Substitutions in a nanobody against a type II secretion system protein

The target is a type II secretion system protein from Enterobacteriaceae, or possibly one domain of it: MVTGMALAMVLFTSLTVHAALNQQDQLSALETAVKIYDAMLGSGAAADARWETPKQLKDISDPVIPGNKLHVLEYTVMDPANGAYQRIHVLVNVDGGVAGAEIIYAGR

The starting nanobody is: QVQLQESGGGLVQPGGSLRLSCAASGFTISKYFMYWVRQAPEKGLEWVSTIVPGSDITYYKDSVKGRFTVSRDNAKNTLYLQMNSLKPEDAAQYYCAKSKNWAGRGAYKQGKFAYRGQGTQVTVSS

Computed backbone of the complex, before any changes:
Amino acid sequence: MVTGMALAMVLFTSLTVHAALNQQDQLSALETAVKIYDAMLGSGAAADARWETPKQLKDISDPVIPGNKLHVLEYTVMDPANGAYQRIHVLVNVDGGVAGAEIIYAGR
Amino acid sequence: QVQLQESGGGLVQPGGSLRLSCAASGFTISKYFMYWVRQAPEKGLEWVSTIVPGSDITYYKDSVKGRFTVSRDNAKNTLYLQMNSLKPEDAAQYYCAKSKNWAGRGAYKQGKFAYRGQGTQVTVSS
Repeated sequence: MVTGMALAMVLFTSLTVHAALNQQDQLSALETAVKIYDAMLGSGAAADARWETPKQLKDISDPVIPGNKLHVLEYTVMDPANGAYQRIHVLVNVDGGVAGAEIIYAGR
Repeated sequence: QVQLQESGGGLVQPGGSLRLSCAASGFTISKYFMYWVRQAPEKGLEWVSTIVPGSDITYYKDSVKGRFTVSRDNAKNTLYLQMNSLKPEDAAQYYCAKSKNWAGRGAYKQGKFAYRGQGTQVTVSS
């Protein structure tokens, strides 16, 4: 059971597949996802949204910088009032720092 | 008007403990990332700890992890930092800050992003 409560929003503790992300990079990635969501829905909206446990997907090669690798964090977040959701990928350099973000899906 | 007021600093011996408080008004702290940052003489602002909006999930600078605990009392609109096993390198002016003015590196520069208070001094000496 996943509640719309904030505890479900922020469960980075279950990242087990490829993660050696330090806490600063985990925080920066979450800050990025929340900023994207709040920019679309209004300041503070993320706190009331329903976040699935974030997933760390397989690392990818940077399409712009040859040889560079990126961690991929996937966030899925739903507005409980209407079921609209977003899927956001935050890209993190393997040597640290957020490299970018993409909205993969937004809709119902 | 957003206001933050830090308190609870003081002089403590190495190994000692302090609990800092940050009373907030003009906004609901549970809606935003809230941060503890610190500044020692000759150094810039250093991130210490963060608590995530709408949750009790927390993050810490590696050097304080296991010794410091950030928490929030939503009914009092107050942020706390429990500091245990204090070391001389922890001595600094400590500030709390609100997320709109902090978004990673450099985002909480003085004056431009500073929904932060006056700070509270922590001094660690034998």

The site is mostly helical. Target residues Q23 to D38 present polar groups, the hydrophobic L27, L30 and V34, and the oppositely charged E31 and K35. A second stretch, S43 to P54, mixes loop with a short helix holding A47 and D48. Numbering is sequential along each chain, with no antibody scheme, and CDR1, CDR2 and CDR3 are the nanobody's variable loops.

All structures and binding effects described here are predicted, and none has been measured. Each variant is made from and compared with the working design, the best so far. At first this is the starting nanobody, which the calculation cannot place reliably on the target.

Q: What does Y59L do in CDR2?

A: It is disfavored by the calculation and is not kept. Leucine preserves hydrophobic character but gives up the ring and hydroxyl. Neither design has a reliable pose, so contacts cannot explain the result.

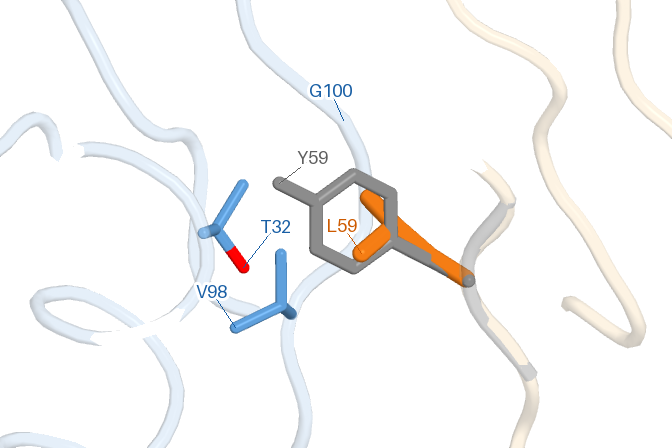
Y59L is shown near target T32, V98 and G100, with the old binder laid onto the new pose, the old side chain gray, the new one orange and target residues blue. The close-ups each come from a single predicted structure, whose polar contacts are dashed; the text goes by what most predictions agree on, which may be fewer bonds.

Q: How does Y35I + I57T, in CDR1 and CDR2, compare?

A: The calculation disfavors the pair, so the start remains the working design. Both side chains shrink, and position 57 becomes more polar. With placement still uncertain, the cause is unknown.

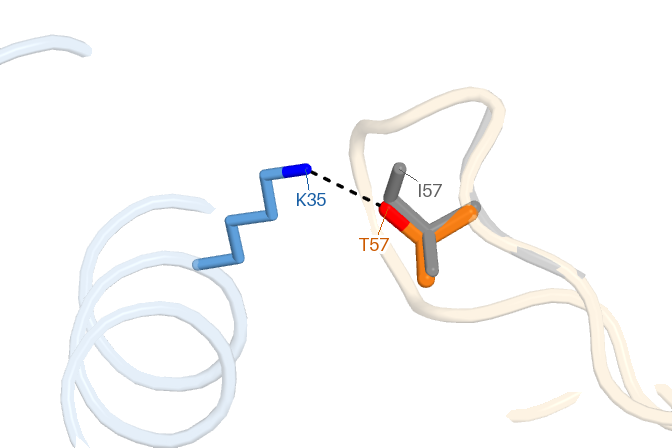
I57T is shown near target K35, with the old binder laid onto the new pose.

Q: What follows from W102K in CDR3?

A: This variant is favored and becomes the working design. The nanobody now takes a defined pose, with its K102 against target G44. A flexible lysine may fit beside this loop more easily than a bulky indole, though there are no trustworthy tryptophan contacts for comparison.

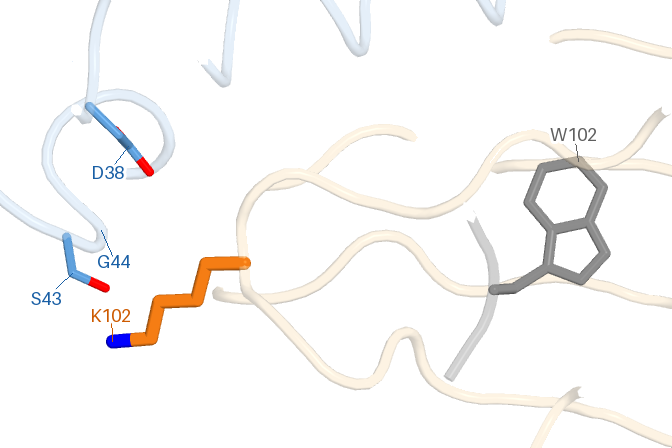
W102K is shown with target D38, S43 and G44, with the old binder laid onto the new pose.

Q: How does P53N fare in CDR2?

A: It is disfavored, and proline stays. The nanobody's P53 only grazes target A47, yet with asparagine the pose becomes uncertain. Proline's restraint on the loop backbone may matter more than that light contact.

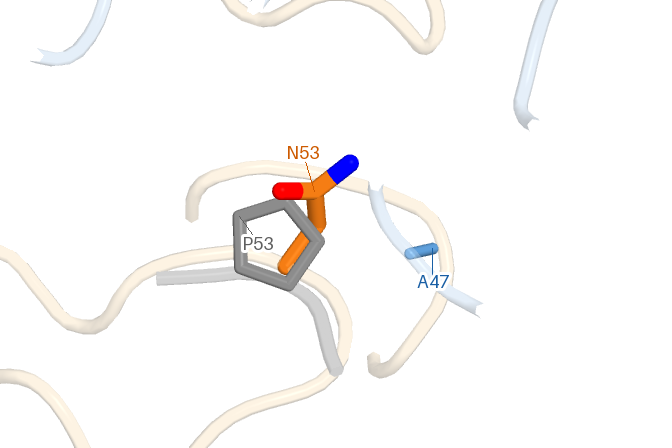
P53N is shown beside target A47.

Q: What is the effect of G104R in CDR3?

A: The calculation strongly disfavors it. The nanobody's G104 has no persistent target contact, but the arginine variant cannot be placed reliably. The loop may need glycine's backbone freedom or lack room for a long side chain.

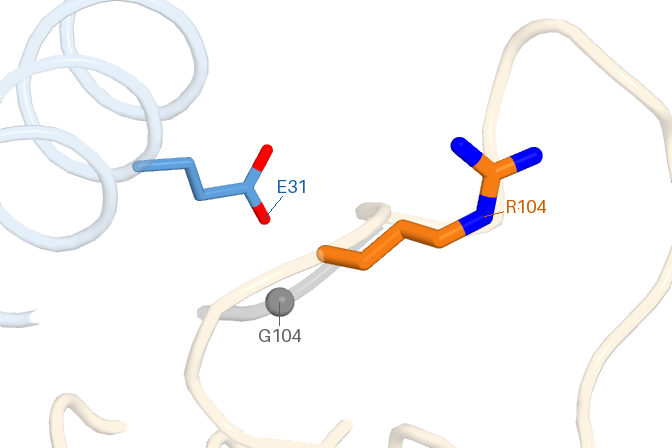
G104R is shown near target E31, with the variant laid onto the earlier pose.

Q: What happens with K102Y + A103S in CDR3?

A: The pair is favored, and both substitutions carry forward. The nanobody's Y102 lies against target S43 as well as G44, while its S103 keeps alanine's contact with target K35. A tyrosine ring may cover this loop better than lysine without tryptophan's bulk, but the variant does not separate the two contributions.

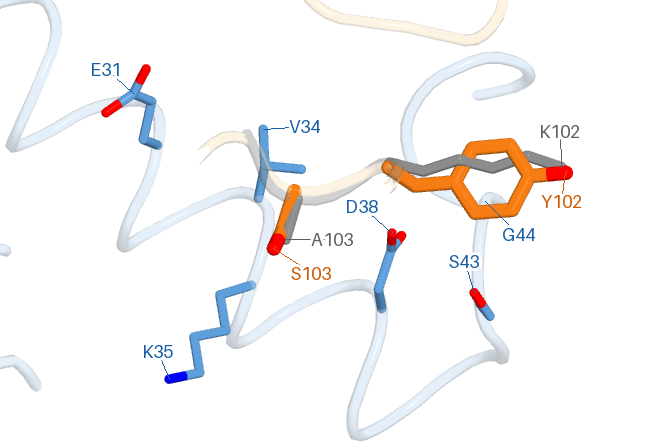
K102Y + A103S is shown with target E31, V34, K35, D38, S43 and G44.

Q: Where does G106A + Q110R, also in CDR3, rank?

A: It is strongly disfavored. The backbone of the nanobody's G106 hydrogen-bonds to target E31, whereas its Q110 makes no lasting contact. The variant has no dependable pose. An added methyl could disturb that backbone geometry, although the new positive charge may also be responsible.

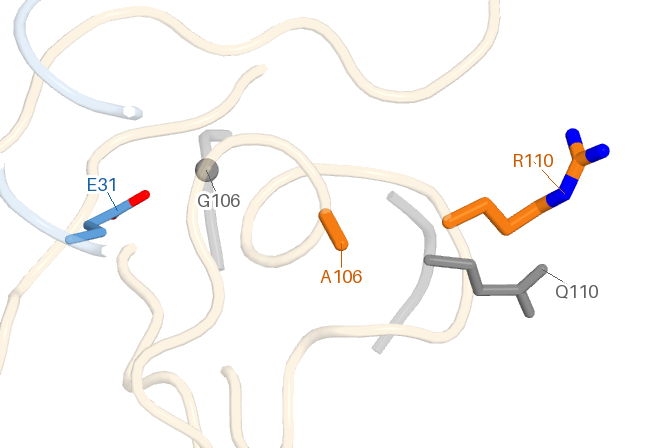
G106A + Q110R is shown with target E31.

Q: What does F33R do in CDR1?

A: The calculation disfavors it by a wide margin. The nanobody's F33 rests on target L27, E31 and V34, and arginine leaves the placement unresolved. Although arginine could in principle pair with target E31, the surrounding hydrophobic surface probably suits a nonpolar ring much better.

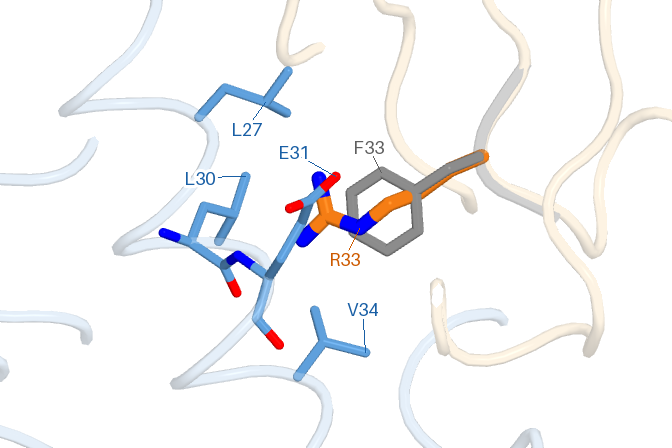
F33R is shown on the earlier pose with target L27, L30, E31 and V34.

Q: How does P53V + G54Q fare in CDR2?

A: This pair is strongly disfavored. In the working design, P53 sits against target A47, and G54 brushes target A47 and A49. No reliable pose remains after the substitutions. Proline and glycine often shape tight turns, so a distorted loop is a plausible cause.

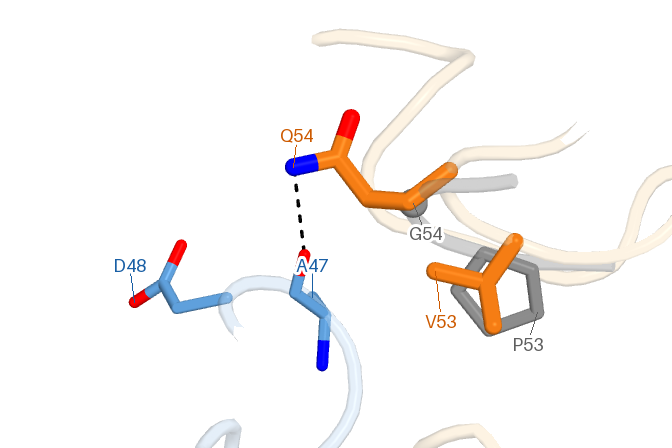
P53V + G54Q is shown with target A47 and D48.

Q: What about V52F + I57L in the same loop?

A: The calculation strongly disfavors them. The nanobody's V52 contacts target L30, and its I57 skims target L30, W51, E52 and P54. The variant's position is uncertain. Phenylalanine may crowd the space around target L30, but leucine's different branching cannot be ruled out.

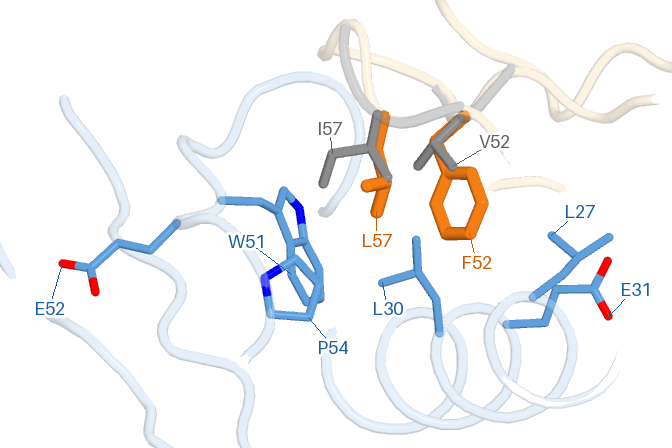
V52F + I57L is shown on the earlier pose with target L27, L30, E31, W51, E52 and P54.

Q: What comes of Y35I + Y59E, in CDR1 and CDR2?

A: The variant is heavily disfavored. The nanobody's Y35 hydrogen-bonds to target E31, and its Y59 lies across target Q23, Q26, L27 and L30. Isoleucine cannot make that bond, and glutamate would bring a charge against leucines. Either could explain why the variant lacks a clear pose.

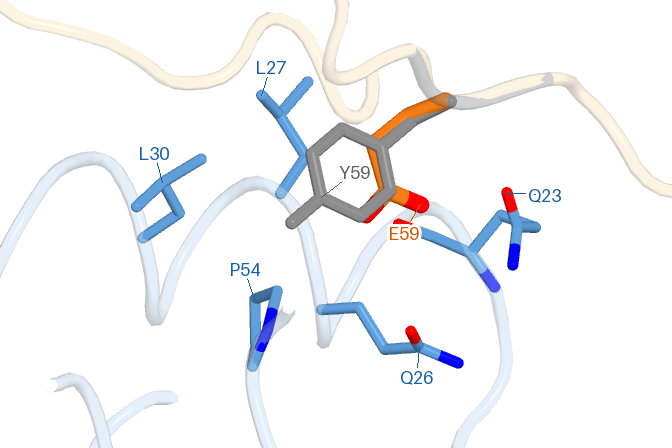
Y59E is shown on the earlier pose with target Q23, Q26, L27, L30 and P54.

Q: How does V52L alone compare in CDR2?

A: It is strongly disfavored. Valine's contact with target L30 gives way to an uncertain placement, even though leucine is also hydrophobic. Together with the phenylalanine variant, this suggests a tight space suited to a small, beta-branched side chain.

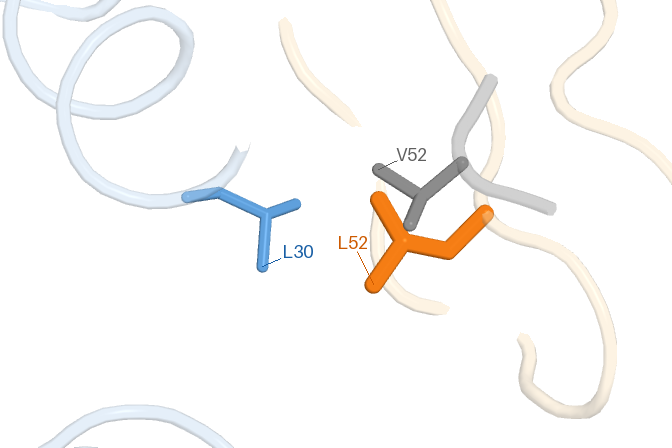
V52L is shown beside target L30.

Q: What is the effect of S30R in CDR1?

A: The calculation favors it, and it joins the working design. Serine scarcely reaches target A47, whereas arginine hydrogen-bonds to that residue's backbone and forms a salt bridge with target D48. Its length and positive charge probably account for the gain.

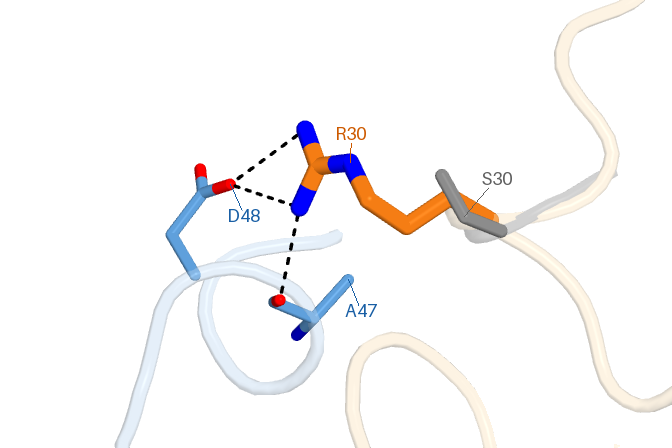
S30R is shown with target A47 and D48.

Q: What happens with Y102S + Y108L in CDR3?

A: The pair is disfavored and set aside. The nanobody's position 102 loses target S43 and G44 and only brushes target V34. Its L108 still touches target Q24 but lacks tyrosine's hydrogen bond to it, and its I57 loses contact with target P54. Reduced coverage probably matters, though neither substitution is tested alone.

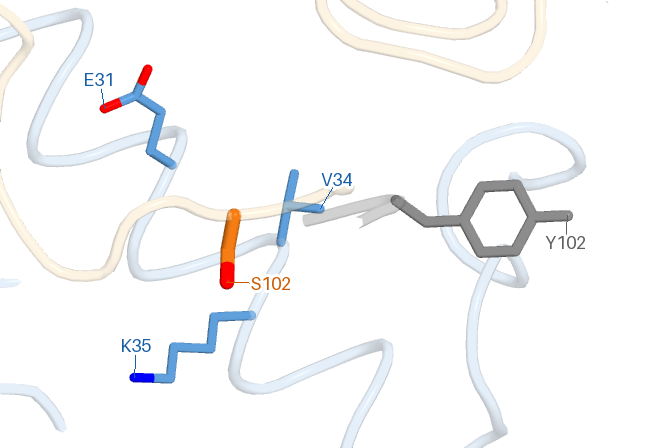
Y102S is shown with target E31, V34 and K35, with the old binder laid onto the new pose.

Q: How does Y59E + R105Y, in CDR2 and CDR3, fare?

A: It is strongly disfavored by the calculation. The nanobody's Y59 covers target Q26, L27 and L30, while its R105 sits near the likewise positive target K35. The variant cannot be placed with confidence. Any relief of repulsion may be outweighed by glutamate facing the leucines, or the new tyrosine may itself fit poorly.

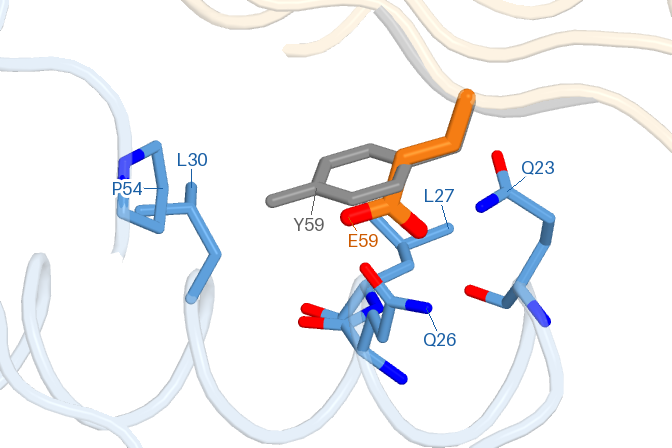
Y59E is shown with target Q23, Q26, L27, L30 and P54, with the variant laid onto the earlier pose.

Q: What does Y35H do in CDR1?

A: The calculation strongly disfavors it. Tyrosine's hydrogen bond to target E31 becomes a marginal contact. The nanobody's W47 and K65 lose target Q23, and its I57 loses target P54, while its K31 gains contact with target G44. The shorter ring seems to change how the whole nanobody sits.

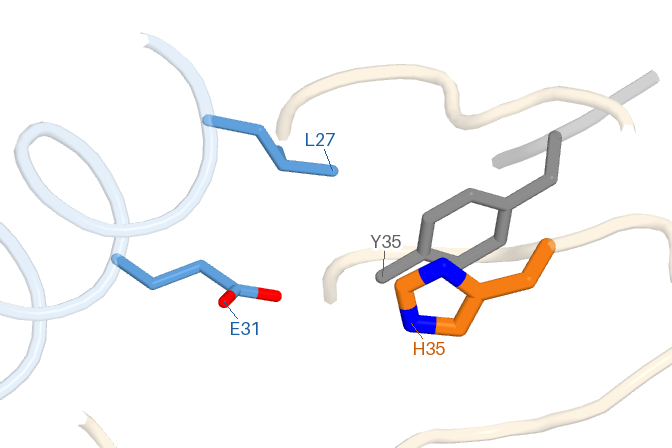
Y35H is shown with target L27 and E31.

Q: How does Y35I fare by itself?

A: It is strongly disfavored, so tyrosine stays. Isoleucine has neither the ring nor the hydroxyl that reaches target E31, and no dependable pose emerges. This substitution could therefore have contributed to the results of both earlier pairs containing it.

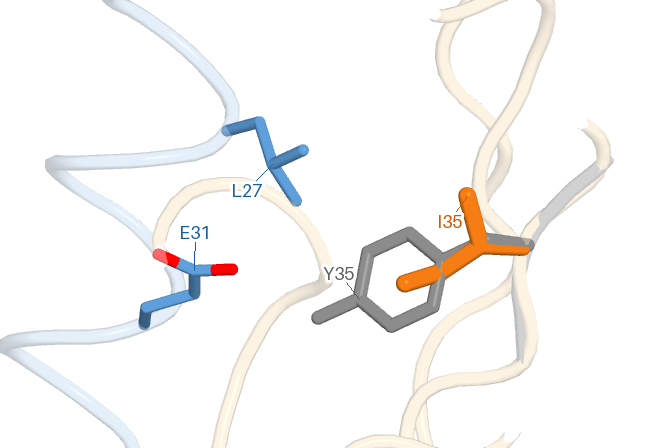
Y35I is shown on the earlier pose with target L27 and E31.

Q: What follows from R105D in CDR3?

A: It is strongly favored by the calculation and carries forward. Aspartate removes the positive charge near target K35, though it forms no salt bridge and only grazes target E31. The nanobody's S103 gains contact with target V34, and its Y108 trades a hydrogen bond to target Q24 for bonds to target E31 and the S28 backbone. Relief of repulsion probably lets CDR3 settle against the helix. The nanobody's Y35 loses its bond to target E31, which suggests that tyrosine's earlier advantage there may involve shape as well as hydrogen bonding.

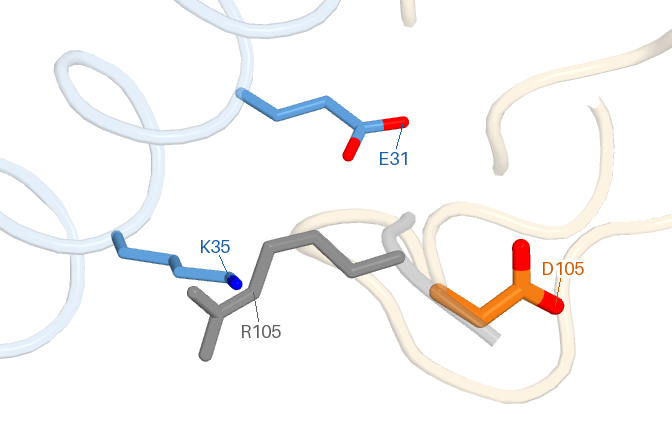
R105D is shown with target E31 and K35.

Q: Where does S103A + Y108V, in CDR3, rank?

A: The calculation rates it about equal, and the working design is unchanged. Alanine keeps serine's contacts with target V34 and K35. Valine still touches target Q24 and L27 but loses tyrosine's interactions with target S28 and E31. The nanobody's K109 swaps a hydrogen bond to target S28 for a salt bridge with target D25, and its W47 loses target L27. The new bridge may offset the losses.

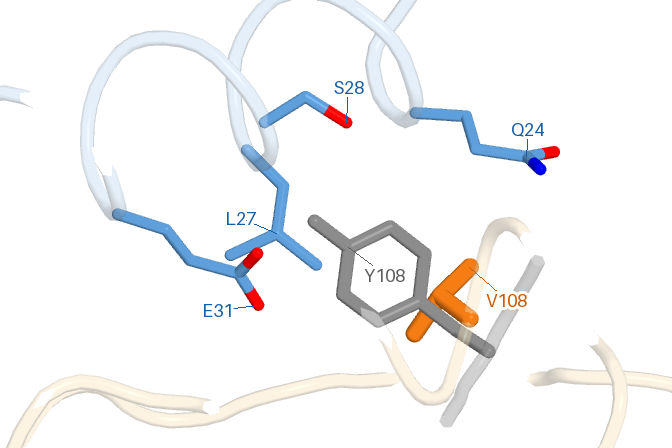
Y108V is shown with target Q24, L27, S28 and E31.

The best design overall, strongly favored over the start, carries S30R + W102Y + A103S + R105D: QVQLQESGGGLVQPGGSLRLSCAASGFTIRKYFMYWVRQAPEKGLEWVSTIVPGSDITYYKDSVKGRFTVSRDNAKNTLYLQMNSLKPEDAAQYYCAKSKNYSGDGAYKQGKFAYRGQGTQVTVSS

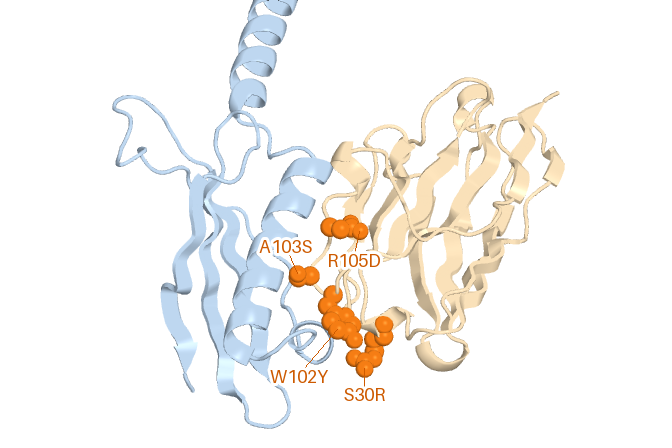
The final complex is shown with the target pale blue, the nanobody pale orange and the side chains that differ from the start as orange spheres.

The predictions favor a binder that covers the target's hydrophobic L27, L30 and V34 with aromatic and compact side chains. In the confidently modelled final complex, the nanobody's F33, T50, V52, I57 and Y59 do this along with framework W47, while its K65 and the backbone of its Y60 meet target Q23. A ring appears important at nanobody position 33, as do a small branched residue at 52, proline at 53 and, in the backgrounds tested, tyrosine at 35.

Around that core, the predictions favor complementary charge. The nanobody's R30 and K31 pair with target D48, and aspartate is much preferred to arginine at its position 105, where arginine lies near target K35. Its Y102 covers target S43 and G44, a small residue at 103 fits against target V34 and K35, and its Y108 and K109 engage the helix around target S28. Position 108 has some latitude, since valine does about as well when paired with alanine at 103.

The changes to avoid in the nanobody, by these predictions, are positive charge beside target K35, arginine at 33 or 104, extra bulk at 52, and histidine or isoleucine at 35. Glutamate at 59 and replacements for G54 and G106 also look unfavorable, though that evidence comes only from paired substitutions.